The target is large ribosomal subunit protein bL17 from Candidatus Yanofskybacteria.

Target sequence: MRRGNHRKFGLETNQRNALYKSLATALIEHGKIKTTEAKAKSLVRFVERLITLAKKQNLNARRELLGHVGEKAVGKLMNDIAKQYGDRNGGYTRIIKLGARRGDSADMAIVEFTA

Starting nanobody, numbered sequentially along the chain: QVQLQESGGGLVQAGGSLRLSCAASGSLSNALGLGWYRQAPGKQRELVAAILRDGRTKYANSVKGRFTISRDNAANTVYLQMNSLKPEDTAVYYCNVYIDRGGIRFDKYWGQGTQVTVSS

This is the structural model for those sequences.
């Protein structure tokens, strides 16, 4: 535990994992969210991997998904979303840039599933 | 609730111009962004032009220099001026708006679309 950088880094990782678990769960359950552009970019990479995993449609995929998002979101991934994208490889989400009120402010974006 | 009504589509010869209008029935004060999309037969719906939250405009590469998006704040109306039209611009054009609902939430509204057909 004297490796405080590991513990401190682990706490930052746990906070980041919790953030993206929450954002991914919300996106999956609501179909669309708004957030900062930086968070949106990281979120889409994460969620598209989850969709690719869900497309396998097996128990191992379901078990792994339960480690990343809530049970309701796993159900929606496996039963609805993954089936919708069965014939497509990638491109499951999109980022719509909204800009900022001022040029120095953090840019906002919408994340949603593609048709 | 916001209802969007497009108008101004029609048949036009290549090289011609059309101006599309999108009238909103509700307030756009909470708008995160306003845009025009189009969908040609057999293709995915694609962004044509948008007014970003900060007022800047964006255009698809295929329409830059030919199309201009604008907004009349007093009329709650968004416009798309389309000049130098080409047959490949033939599509159904949809207006859309994203309305802020607080936090991570927003609503997306689409119009019914207006057909633009560009003949040789």

All structures and binding effects here are computed predictions, not measurements.

The first design, L52A+D100Y, is flagged as far lower in predicted affinity than the starting nanobody, which remains the reference. Binder Leu52 in CDR2 normally rests against target Leu98, and Asp100 in CDR3 forms a salt bridge with target Lys34. Shrinking one and neutralizing the other plausibly removes both supports, but the variant has no reliable pose to check.

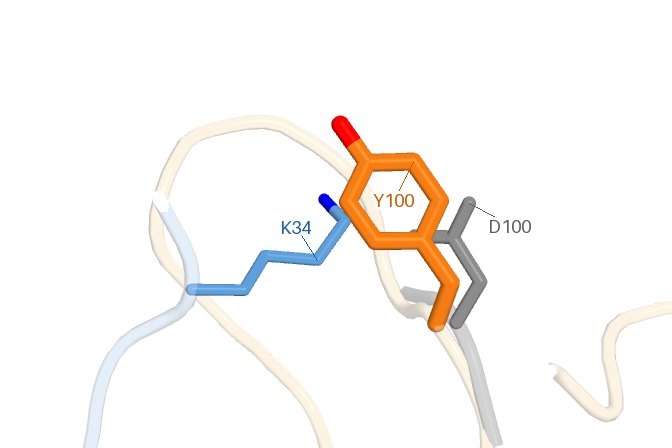
D100Y overlaid on the reference pose near target Lys34, with the old side chain gray, the new one orange and target residues blue. In every panel, a dashed line is a polar contact in that particular model; the text counts only contacts that most of the models share.

For R105L+F106V in CDR3, the predicted verdict is an improved binder, and it becomes the reference. Arg105 only grazes target His30 and Lys34, whereas leucine packs against His30. Val106 keeps the phenylalanine's contacts with target Ile33, Lys34 and Ile110 but gives up Lys32. Binder Tyr98 also gains a hydrogen bond to target Glu112, while CDR2 loses those to target Leu98 and Ala100. Removing a positive charge near a lysine may help, though neither replacement is tested alone.

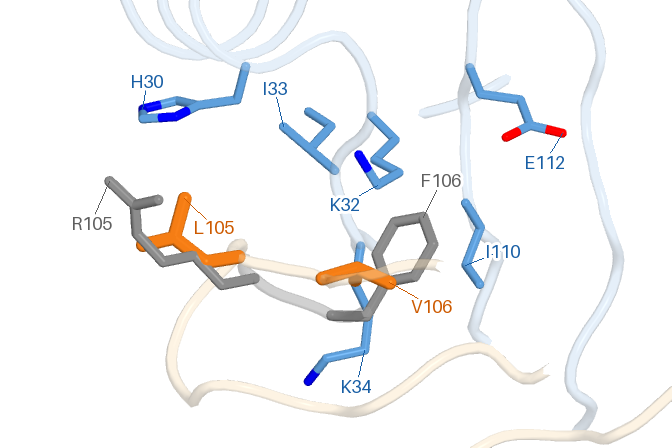
R105L+F106V with target His30, Lys32, Ile33, Lys34, Ile110 and Glu112.

Against that reference, the expected outcome of L32G+L52V is a large loss. Both binder leucines contact target Leu98, and Leu32 in CDR1 also touches target Lys34. No dependable pose emerges, but glycine and valine probably leave too little side chain to cover this patch.

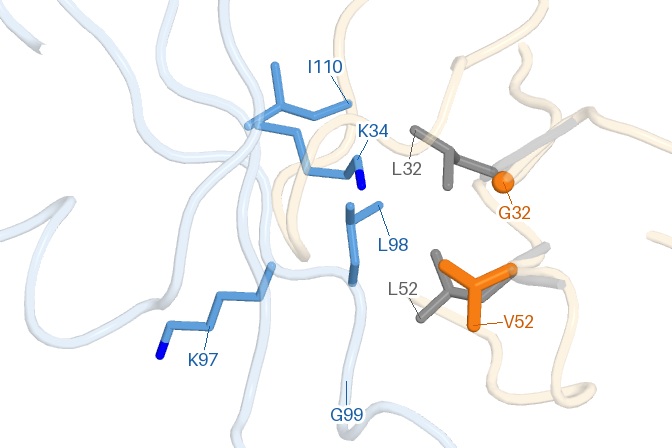
L32G+L52V overlaid on the reference pose around target Lys34 and Leu98.

Predicted affinity goes down with L32T+I104L. Binder Thr32 still meets target Leu98 but no longer reaches Lys34. In CDR3, Leu104 preserves the isoleucine's packing on target Leu23 and Ile33 and its backbone hydrogen bond to Lys34, so the shorter, more polar threonine is the likelier cause.

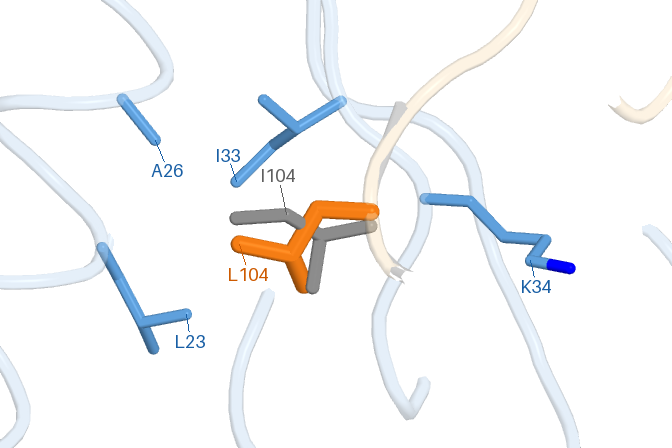
I104L beside target Leu23, Ala26, Ile33 and Lys34.

D100A+D107N comes out as a badly impaired binder in the prediction. Alanine cannot make Asp100's salt bridge to target Lys34, while binder Asp107 only brushes target Lys32 to begin with. I suspect the missing bridge, though there is no trustworthy pose to confirm it.

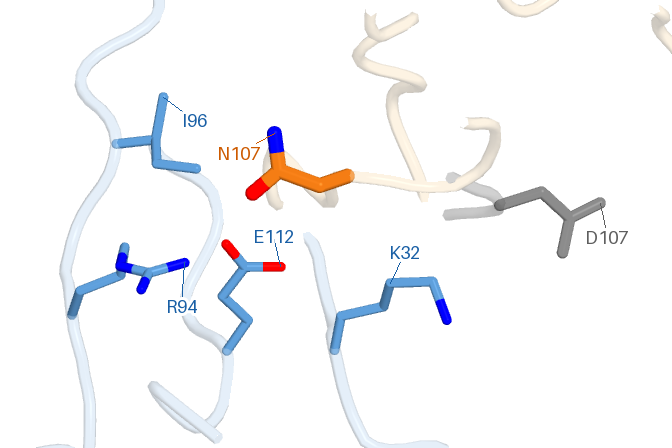
D107N overlaid on the reference pose near target Lys32, Arg94, Ile96 and Glu112.

The computed result for L32W+R56L is a loss. Binder Trp32 keeps the leucine's contacts with target Lys34 and Leu98 and adds Met108. In CDR2, Arg56 skims the target from Leu98 to Ala100, and Leu56 makes no lasting contact. These changes don't clearly explain the drop.

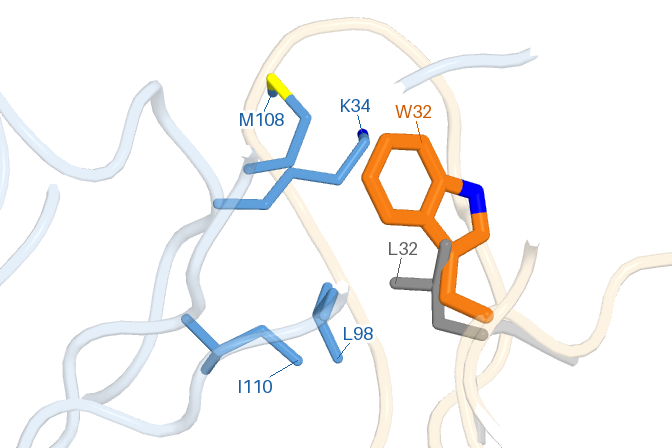
L32W against target Lys34, Leu98, Met108 and Ile110.

With D100E+K108T, modelled affinity falls sharply. Binder Glu100 still pairs with target Lys34. Thr108 in CDR3 hydrogen-bonds to target Lys32 and avoids the lysine's proximity to target Arg94, but forfeits its salt bridge to Glu112. Binder Gly103 also loses its backbone hydrogen bond to target Lys34. The lost bridge, a loop shifted by the longer acid, or both could be responsible.

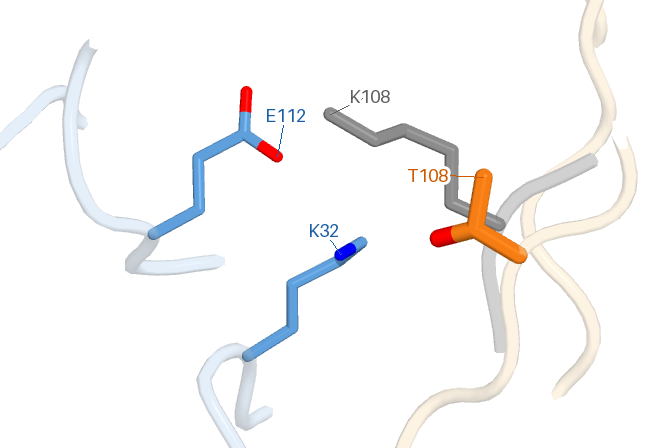
K108T near target Lys32 and Glu112.

The verdict on G33Y is a better predicted binder, and it takes over as the reference. This CDR1 glycine has no stable target contact, whereas tyrosine packs against target Ile96. As the only replacement, it earns the credit, probably by covering hydrophobic surface that glycine leaves open.

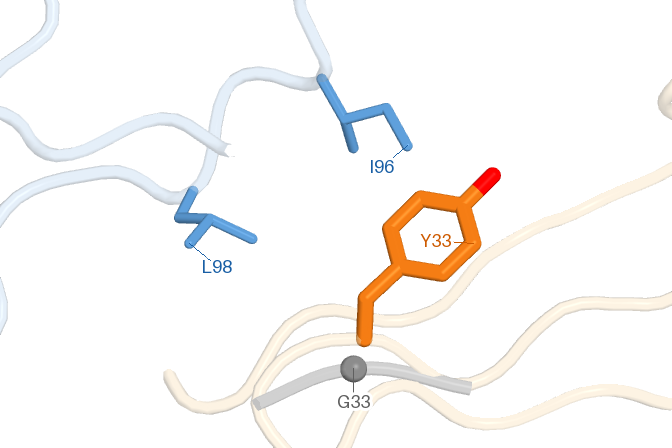
G33Y beside target Ile96 and Leu98.

Compared with the new reference, V106I+D107N is a predicted wash and is not kept. Binder Ile106 retains target Ile110, trading Lys34 for Lys32 and Ile33. Asn107 is as marginal to target Lys32 as the aspartate was. That tolerance points to D100A as the trouble in the earlier D100A+D107N design.

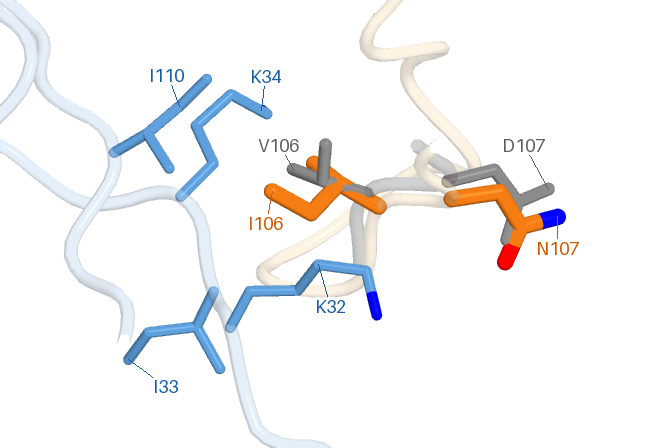
V106I+D107N with target Lys32, Ile33, Lys34 and Ile110.

L32W+K108E lowers the predicted affinity. Binder Trp32 extends beyond the leucine's footprint to target Arg101 and Met108, and CDR2 regains its hydrogen bonds to the target backbone. Glu108 forms a salt bridge with target Lys32, but now faces target Glu112 with a like charge, and binder Tyr98 loses its packing there. That repulsion may outweigh the additions, although tryptophan is also present in an earlier loss.

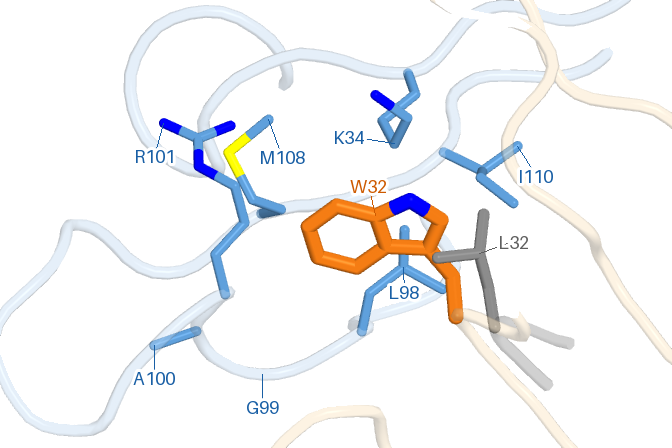
L32W among target Lys34, Leu98, Arg101 and Met108.

R53E+I104Y is modelled as an equivalent binder, so the reference stays. In CDR2, Arg53 sits near the like charge of target Arg101, and glutamate turns that into a salt bridge. Tyr104 keeps the isoleucine's contacts and adds target Ala26, while neighboring Gly103 loses its hydrogen bond to target Lys34. Gains and costs may cancel.

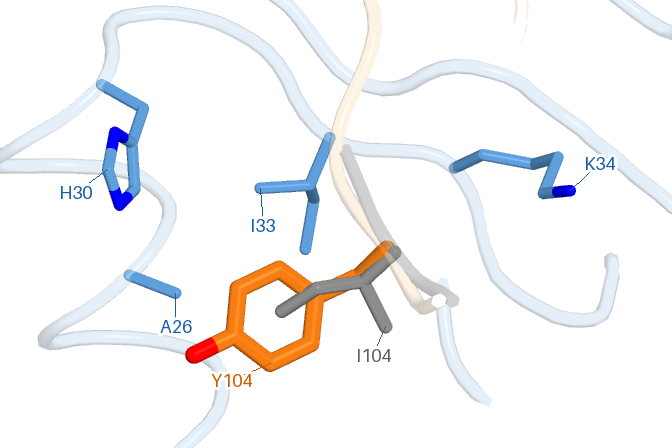
I104Y beside target Ala26, His30, Ile33 and Lys34.

The predicted outcome for Y98L+D107R is a heavy loss, with no convincing pose. Binder Tyr98 in CDR3 lies against target Ile96, Ile110 and Glu112 and hydrogen-bonds to the glutamate. Leucine has neither the ring nor the hydroxyl for that job. Arg107 could also be unwelcome near target Lys32, which the aspartate just grazes.

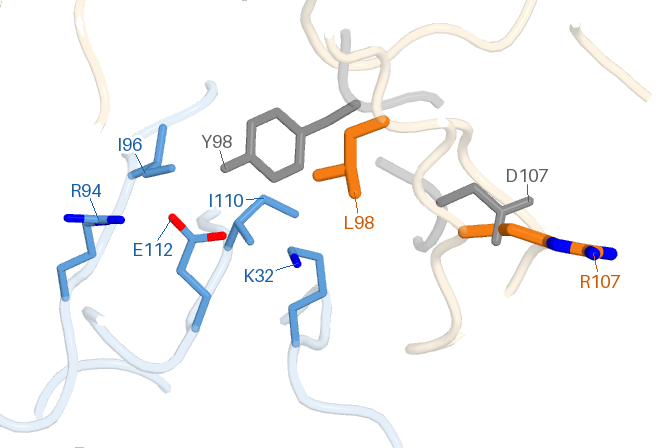
Y98L+D107R with target Lys32, Arg94, Ile96, Ile110 and Glu112.

Expected affinity drops steeply for L32K+Y98L, again without a reliable pose. Besides removing the same tyrosine, this design puts a positive charge where binder Leu32 meets target Lys34 and Leu98. Either change could be damaging.

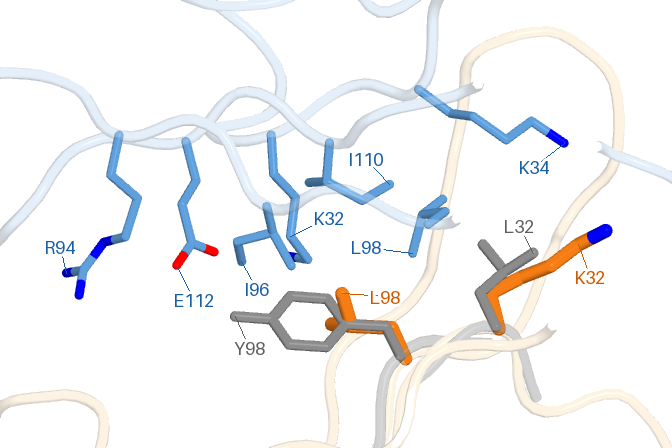
L32K+Y98L with target Lys34, Ile96, Leu98, Ile110 and Glu112.

R53M+I99L is predicted to be an improved binder and becomes the reference. Where Arg53 faces target Arg101 with a like charge, methionine packs against target Leu98, Ala100, Arg101 and Met108 and restores the backbone hydrogen bond to Leu98. Binder position 99 in CDR3 makes no steady contact with either side chain. Methionine is the likelier contributor, and since the glutamate design was level, packing may matter more than charge relief.

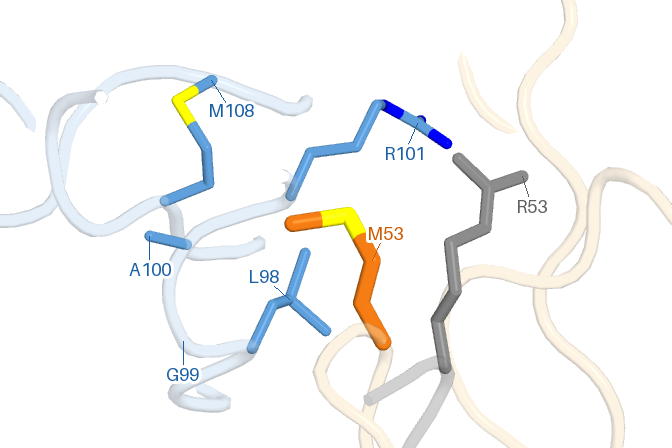
R53M against target Leu98, Gly99, Ala100, Arg101 and Met108.

Relative to this reference, D54T+V106W gives a large computed loss and no credible pose. Binder Asp54 in CDR2 hardly touches the target, but Val106 fits against target Ile33, Lys34 and Ile110. Tryptophan may be too bulky for a site that accommodates valine, isoleucine and phenylalanine, though threonine could contribute.

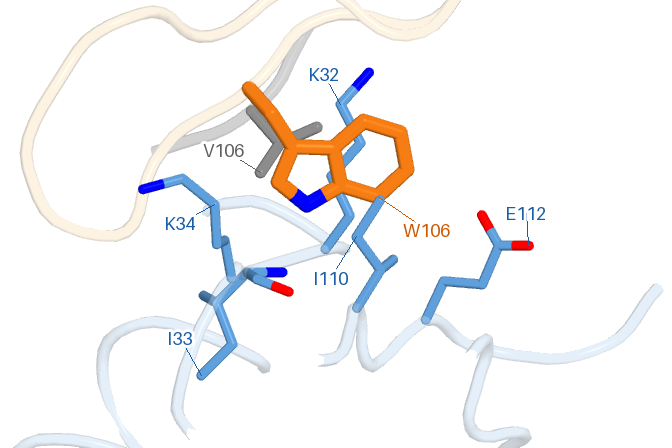
V106W near target Lys32, Ile33, Lys34, Ile110 and Glu112.

D54N leaves predicted affinity about flat and is not carried forward. Aspartate and asparagine both only skim target Leu98, Gly99 and Ala100, so the charge here appears dispensable.

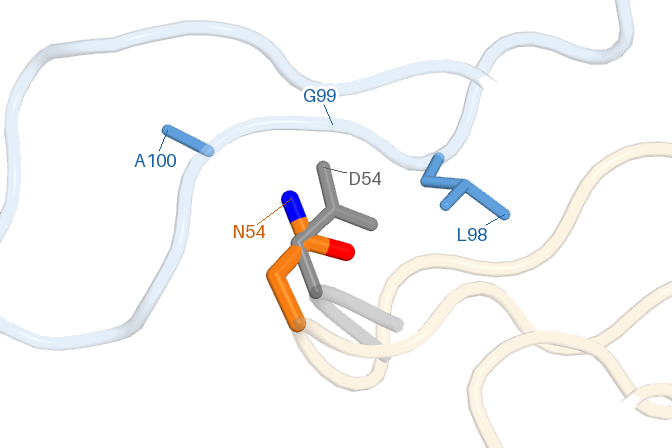
D54N near target Leu98, Gly99 and Ala100.

For L32E+Y98K, the modelled verdict is a severely impaired binder with no dependable pose. Charges replace the leucine covering target Leu98 and the tyrosine covering target Ile96 and Ile110. Possible pairing with target Lys34 and Glu112 apparently cannot make up for that packing.

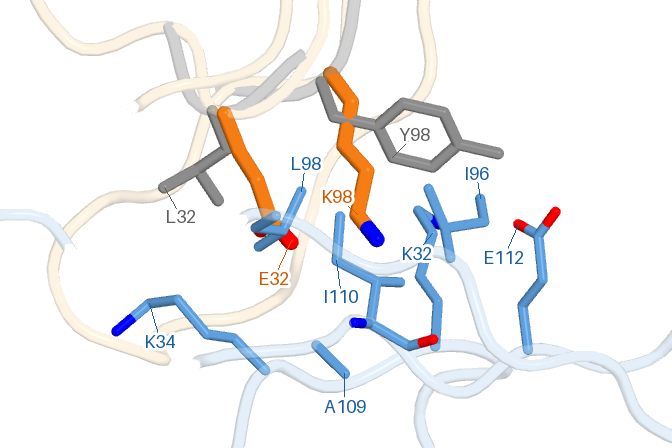
L32E+Y98K overlaid on the reference pose near target Lys34, Ile96, Leu98, Ile110 and Glu112.

The best design overall carries G33Y+R53M+I99L+R105L+F106V. It has a confidently modelled interface and is predicted to bind far better than the start.

Its sequence: QVQLQESGGGLVQAGGSLRLSCAASGSLSNALYLGWYRQAPGKQRELVAAILMDGRTKYANSVKGRFTISRDNAANTVYLQMNSLKPEDTAVYYCNVYLDRGGILVDKYWGQGTQVTVSS

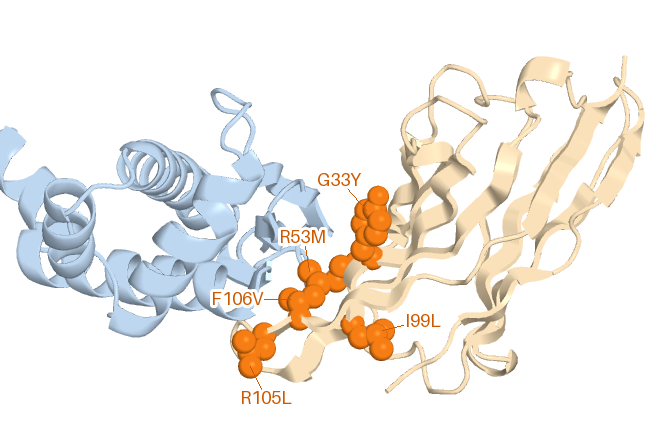
The final complex, with the target pale blue, the binder pale orange and side chains that differ from the start as orange spheres.

For this target, the predictions favor hydrophobic cover over Ile96, Leu98, Met108 and Ile110. On the binder, that means leucines at 32 and 52, tyrosine at 33, methionine at 53, and tyrosine at 98, which also hydrogen-bonds to target Glu112. Further along CDR3, they favor Leu105 against target His30 and valine or isoleucine at 106, with binder Gly103 and Ile104 holding target Lys34 through backbone hydrogen bonds.

The favored charges are binder Asp100, which pairs with target Lys34 and, in the final design, Arg101, and binder Lys108, which pairs with target Glu112. Asparagine is tolerated at binder positions 54 and 107.

The predictions argue against shrinking binder Leu32 or Leu52, putting charge or tryptophan at 32, replacing Tyr98, Asp100 or Lys108, and placing tryptophan at 106. Each warning comes from paired replacements, so the blame on any single position remains an inference.